# Substitutions in a nanobody designed against a lipocalin-like protein

The target is a lipocalin-like domain-containing protein from Flavobacteriaceae. Its site combines mostly polar strands with neighbouring loops.

Target sequence: MKKLLYVLVIISLWTASNCSKIPENNDPIIGIWSKEEQNEKNSKLRQEWIFNDAYLGRHHQYQDNQKIVQTDFKWSQEEGVYTLTYPGTEMLNDKVRMQTAIDIEMLEDLQGNLFALRDSLWLCCD

Starting nanobody sequence: QVQLVESGGGLVQPGGSLRLSCAASGFTLSTYTVGWFRQDPGKEREFVAALNWDGDDTAYADSVKGRFTISRDNAKNTLYLQMNNPKPEDTAVYYCARAKFSSYFSSGFAIDYWGQGTQVTVSS

In silico complex, binder last:
Amino acid sequence: MKKLLYVLVIISLWTASNCSKIPENNDPIIGIWSKEEQNEKNSKLRQEWIFNDAYLGRHHQYQDNQKIVQTDFKWSQEEGVYTLTYPGTEMLNDKVRMQTAIDIEMLEDLQGNLFALRDSLWLCCD
Amino acid sequence: QVQLVESGGGLVQPGGSLRLSCAASGFTLSTYTVGWFRQDPGKEREFVAALNWDGDDTAYADSVKGRFTISRDNAKNTLYLQMNNPKPEDTAVYYCARAKFSSYFSSGFAIDYWGQGTQVTVSS
Repeated sequence: MKKLLYVLVIISLWTASNCSKIPENNDPIIGIWSKEEQNEKNSKLRQEWIFNDAYLGRHHQYQDNQKIVQTDFKWSQEEGVYTLTYPGTEMLNDKVRMQTAIDIEMLEDLQGNLFALRDSLWLCCD
Repeated sequence: QVQLVESGGGLVQPGGSLRLSCAASGFTLSTYTVGWFRQDPGKEREFVAALNWDGDDTAYADSVKGRFTISRDNAKNTLYLQMNNPKPEDTAVYYCARAKFSSYFSSGFAIDYWGQGTQVTVSS
């Protein structure tokens, strides 16, 4: 029990250490971003985007806490504009910019609407 | 105040063509994600095509890719669906729809306005 716990802790520290090393891609968008909203029927939609250092990501949509979409995306950045594409799906591309206001990191679409907020670490580990 | 009015439906033979129109009023098409759904009697509406607010990004259901084309005319505030090489399974009521967010469009979640629909019948 204690040896298994130490191995799990070491593995967690090792993976966190690898995430903090100088990767080939260290773009500030890497991480988890989310948005929650309600439609007119009081149904909640929560979306999350998980950007990794390989210019790929995972996108989830939850309706009333039930996952209804799980898909991969590709991302790229040119001159501060991030383009997200969802190959093999019926989803349109997204184009966003990073913005920071009063220690809140956000993604906005090119019309200035809120796209997503950076998630806290504990939401990331669901 | 917001209206979406479809027109251009009717009878078409397989292999022919038909163009649907959706006249928008009360808002500007180029500020929303817009598109088309269709519905057979007794079934749920299914996604057909979408056009992003900037007009350069489109999405299509696999069943219509290569045959249907979505477009718009900003001067007329009108959305179009060009239906080439229609098949009998394309027979349905076609609805114009609007949403604030592009990533929700094909799921139907964020659709806030629907047109009344226009019937398309593809003869056998």

All structures and binding outcomes here come from computation, not experiment. Numbering is sequential along each chain rather than following an antibody scheme, and residues belong to the nanobody unless marked as the target's. Each variant is compared with the parent sequence, the best design so far.

## Ser107Asn

Ser107 in CDR3 has no steady target contact. What does a longer polar side chain do here?

Prediction: The substitution is predicted to be neutral, and the parent stays. Asn107 hydrogen-bonds to target Gln61, but this may merely replace bonds to water.

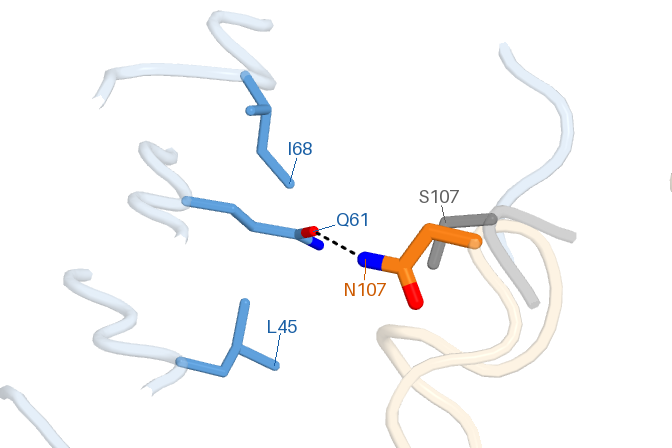
Ser107Asn with target Leu45, Gln61 and Ile68, showing the old side chain in gray, the new in orange and target residues in blue. Dashes in these pictures mark polar contacts in a single prediction; some don't hold up in repeat predictions, and the text doesn't count them.

## Ala59Trp

Ala59 in CDR2 packs against target Leu92. How does a large aromatic ring compare?

Prediction: Predicted affinity is far lower, and no reliable binding mode emerges. The space that holds a methyl group probably cannot accommodate tryptophan.

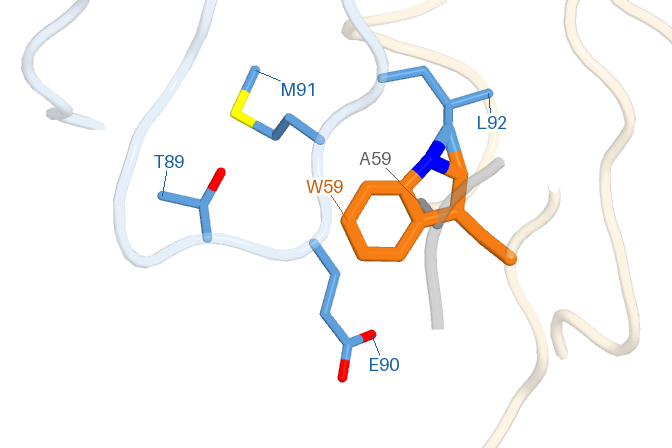
Ala59Trp with target Thr89, Glu90, Met91 and Leu92.

## Asp57Thr

Asp57 in CDR2 rests against target Leu92 and Asn93, hydrogen-bonding to the latter's backbone. What follows from introducing threonine?

Prediction: This is predicted to destabilize the complex greatly, leaving its arrangement uncertain. Threonine's branching near the backbone may crowd the target loop.

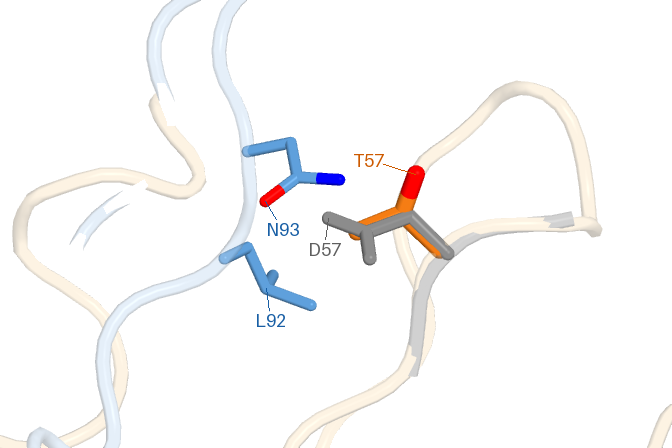
Asp57Thr laid onto the parent's pose, with target Leu92 and Asn93.

## Asn52Asp

Asn52 in CDR2 only grazes target Leu92 and Asn93. What happens when its amide becomes a carboxylate?

Prediction: The predicted effect is strongly negative, with no dependable placement on the target. Aspartate cannot donate a side-chain hydrogen bond, and its charge may be costly to bury.

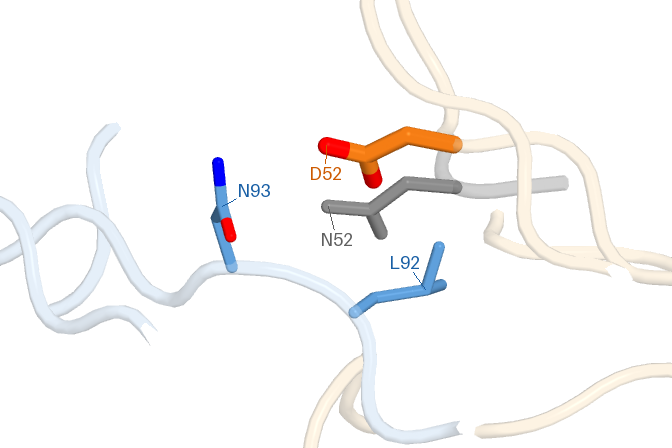
Asn52Asp with target Leu92 and Asn93.

## Ser102Leu

Ser102 in CDR3 touches target Leu92 and hydrogen-bonds to target Asp94. How does a hydrophobic replacement fare?

Prediction: The variant is expected to be a weaker binder, and its docking is uncertain. Leucine adds bulk without hydrogen bonding, which probably suits this partly polar spot poorly.

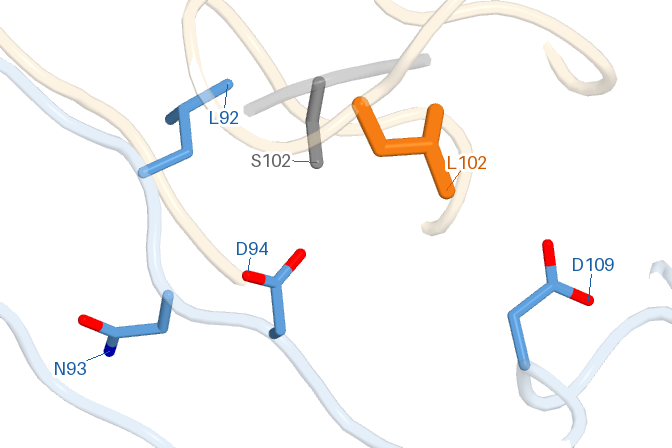
Ser102Leu with target Leu92, Asn93, Asp94 and Asp109.

## Tyr104Met, Ser106Glu and Phe109Val

In CDR3, Tyr104 hydrogen-bonds to target Glu37 and Gln47 and packs against both and target Leu45. Ser106 brushes target Glu90, while Phe109 covers target Asn39, Ser43, Lys44, Leu45 and Gln63. What do the three substitutions do together?

Prediction: They are predicted to be highly deleterious, and no convincing complex forms in the model. Losing two rings and placing an acid near target Glu90 could each contribute, but their effects cannot be separated.

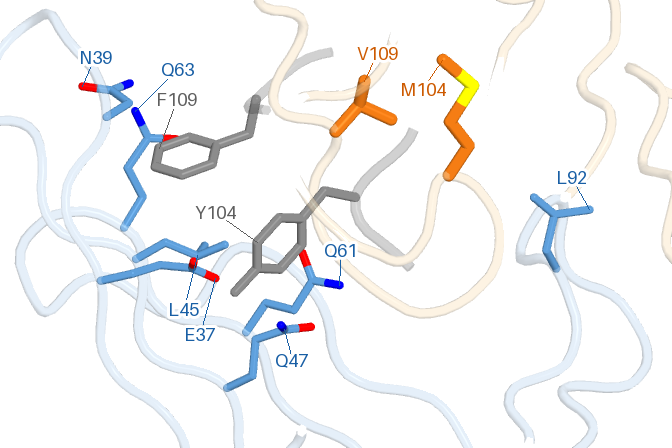
Tyr104Met and Phe109Val laid onto the parent's pose, with target residues including Glu37, Asn39, Leu45 and Gln47.

## Phe101Tyr

Phe101 in CDR3 lies against target Lys35 and Glu37. What does adding a hydroxyl do?

Prediction: Predicted affinity is essentially unchanged, so the parent remains. Tyr101 trades that packing for a hydrogen bond to target Lys35, apparently an even exchange.

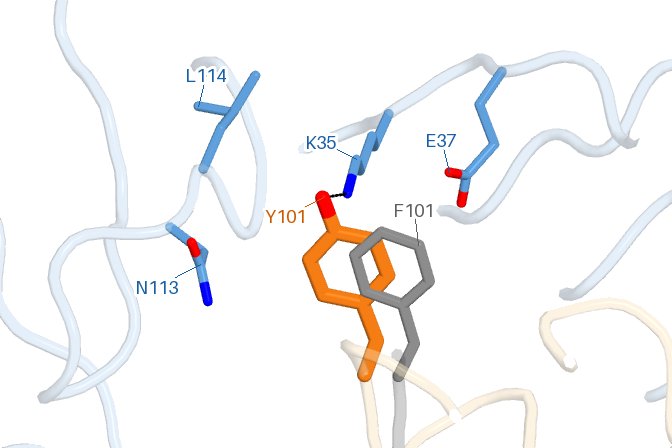
Phe101Tyr with target Lys35, Glu37, Asn113 and Leu114.

## Phe101Ser

What if the same ring, lying against target Lys35 and Glu37, gives way to serine?

Prediction: This is expected to be a much stronger binder and becomes the parent. Ser101 makes no lasting target contact. Phe109 now packs on target Glu37, and Asp62 forms a backbone hydrogen bond to target Glu90, though their like charges come close. Tyr104 loses its hydrogen bond to target Glu37 and its packing on target Gln47. Removing the ring may let CDR3 settle more comfortably, which tyrosine would not allow.

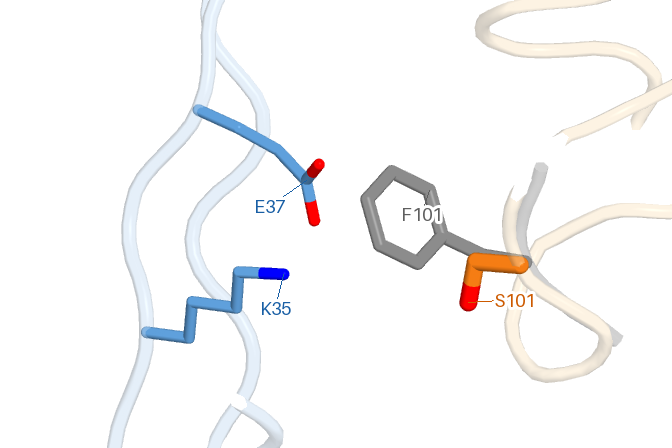
Phe101Ser with target Lys35 and Glu37.

## Asp57Ser

Asp57 still contacts target Leu92 and Asn93, including the latter's backbone. How does serine compare?

Prediction: Predicted affinity is higher, and the substitution joins Phe101Ser in the parent. Ser57 keeps the packing and backbone hydrogen bond with target Asn93, and Asn52 now bonds to that backbone too. Asp56 gains a salt bridge with target Lys95, while Ala59 packs on target Glu90 as Asp62 leaves it. Small, unbranched serine may fit where threonine does not, although threonine was tried in an earlier parent.

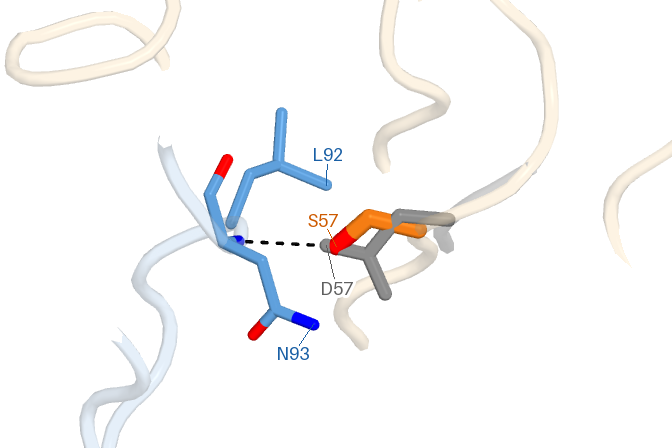
Asp57Ser with target Leu92 and Asn93.

## Ser102Asn

Ser102 touches target Leu92 and hydrogen-bonds to target Asp94. What does an amide do here?

Prediction: The substitution is predicted to destabilize the complex substantially. Asn102 keeps both contacts and bonds to the backbone of target Asn93, and Tyr104 reaches target Gln61. However, Asn52 loses its own bond to target Asn93, and Phe109 loses a backbone hydrogen bond to target Asn39. The asparagines at 52 and 102 may compete for the same stretch of backbone.

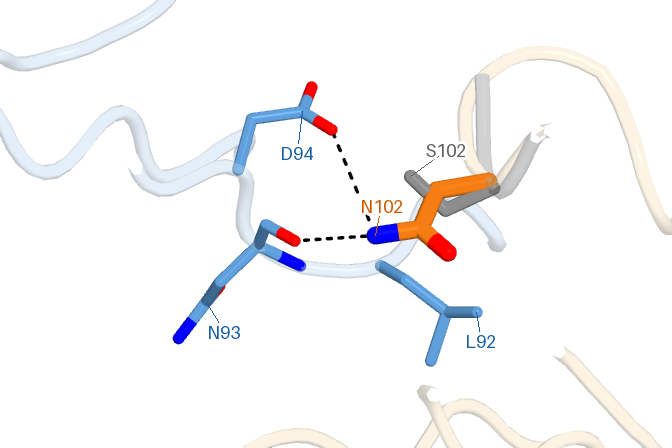
Ser102Asn with target Leu92, Asn93 and Asp94.

## Tyr104Gly

Tyr104 now packs against target Glu37 and Leu45. What follows from removing its side chain?

Prediction: The predicted effect is negative. Gly104 only skims target Gln47 and Gln61, and the backbone hydrogen bonds from Ser103 to target Gln61 and Phe109 to target Asn39 disappear. Ser103 reaches target Trp49 and Asp62 returns to target Glu90, but these contacts apparently cannot replace the ring.

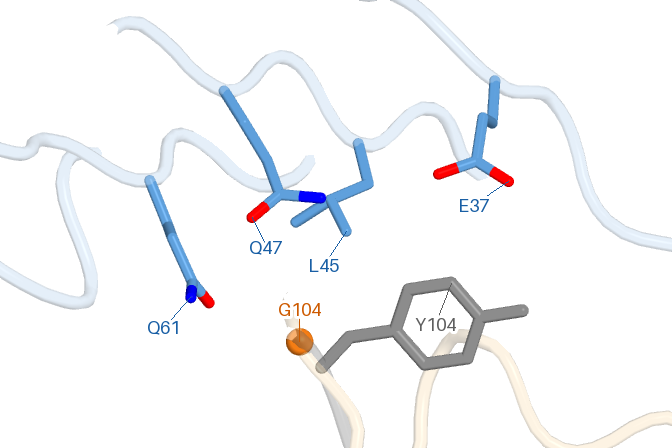
Tyr104Gly with target Glu37, Leu45, Gln47 and Gln61.

## Leu29Ile, Ser102Asn and Ser107Asn

Leu29 in CDR1 and Ser107 have no steady target contacts, while Ser102 meets target Leu92 and Asp94. How does this combination fare?

Prediction: Together the substitutions are predicted to be deleterious. Ile29 makes no lasting contact, and Asn107 hydrogen-bonds to target Gln61. Asn102 keeps serine's contacts and bonds to the backbone of target Asn93 while Asn52 again lets go, consistent with competition.

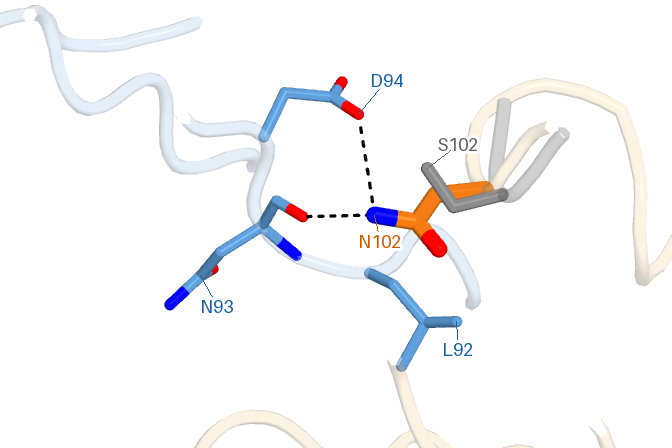
Ser102Asn with target Leu92, Asn93 and Asp94.

## Thr31Asp

Thr31 in CDR1 hydrogen-bonds through its backbone to target Gln111. What does an acidic side chain change?

Prediction: The variant is expected to be a far weaker binder. Asp31 keeps that bond, Tyr104 adds packing on target Gln47 and Gln61, and Phe109 loses its backbone bond to target Asn39. These contacts do not readily explain so large a drop.

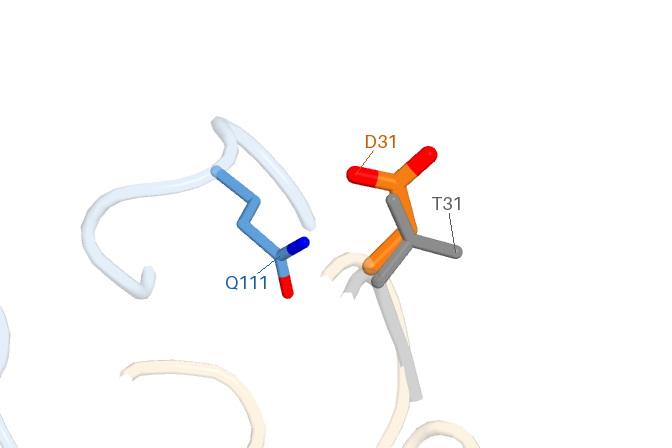
Thr31Asp with target Gln111.

## Tyr104Phe

Tyr104 rests on target Glu37 and Leu45. How does its ring fare without the hydroxyl?

Prediction: Predicted affinity is much lower. Phe104 keeps target Leu45 but shifts from target Glu37 to Gln47 and Gln61, while Phe109 loses target Gln38, Ser43 and Lys44. Tyrosine may help position both rings, though the contacts leave unclear why phenylalanine fares worse than glycine.

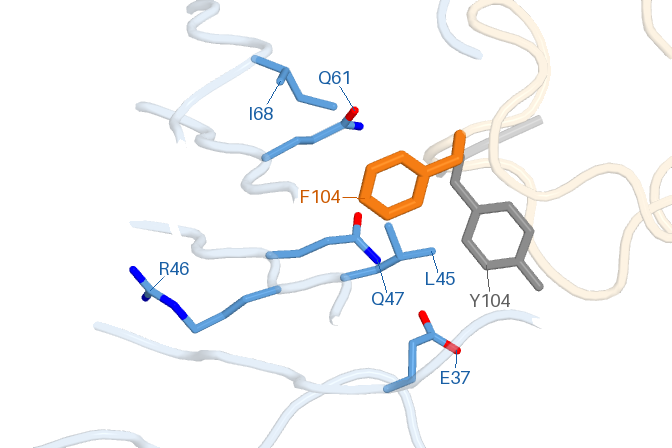
Tyr104Phe with target residues including Glu37, Leu45, Gln47 and Gln61.

## Asn52Ser, Ser102Asn and Ser107Asn

Asn52 hydrogen-bonds to the backbone of target Asn93, Ser102 meets target Leu92 and Asp94, and Ser107 has no steady partner. What is their combined effect when substituted?

Prediction: The combination is predicted to stabilize the complex, and all three substitutions are kept. Ser52 only brushes target Leu92. Asn102 packs on target Leu92 and bonds to the backbone of target Asn93, but not to target Asp94. Asn107 bonds to target Gln61, and Asp54 gains a salt bridge with target Lys95. Shrinking residue 52 may make room for Asn102, although no variant isolates that change.

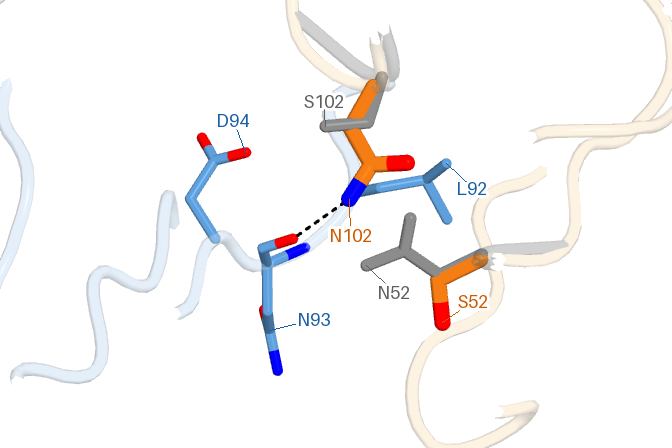
Ser102Asn and Asn52Ser with target Leu92, Asn93 and Asp94.

## The resulting design

The best design carries Asn52Ser, Asp57Ser, Phe101Ser, Ser102Asn and Ser107Asn. Its predicted affinity is far higher than the starting nanobody's, and its interface is modelled with confidence.

Final sequence: QVQLVESGGGLVQPGGSLRLSCAASGFTLSTYTVGWFRQDPGKEREFVAALSWDGDSTAYADSVKGRFTISRDNAKNTLYLQMNNPKPEDTAVYYCARAKSNSYFSNGFAIDYWGQGTQVTVSS

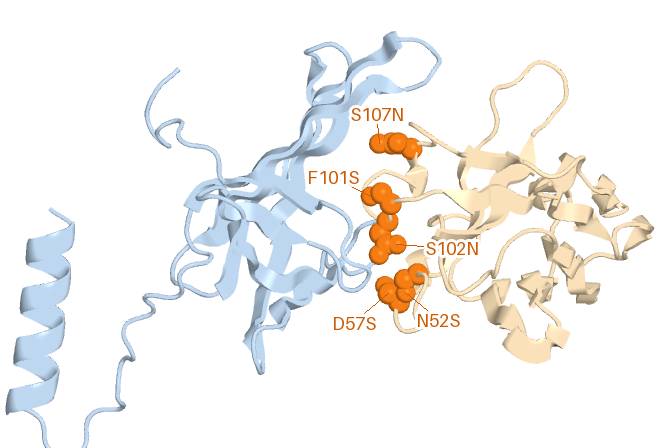
The final complex, with the target pale blue, the binder pale orange and side chains that differ from the start as orange spheres.

## What this target wants

On the target's strands, the predictions favor Tyr104 against Glu37 and Leu45, with Phe109 spread over Glu37 to Asn39 and Ser43 to Leu45. Polar Ser103 and Asn107 supply hydrogen bonds to target Gln47 and Gln61, although Asn107 alone appears neutral. Position 101 does better as serine than as an aromatic residue.

Around the target loop from Glu90 to Asn93, they favor compact side chains: Ala50, Ala59, Ser57, and Ser52 paired with Asn102, beside framework Phe47. Acidic Asp54 and Asp56 complement target Lys95, while Thr31 and Trp53 meet target Gln111.

The predictions argue against tryptophan at 59, threonine at 57, leucine at 102, aspartate at 31 or 52, glycine or phenylalanine at 104, and asparagine at both 52 and 102.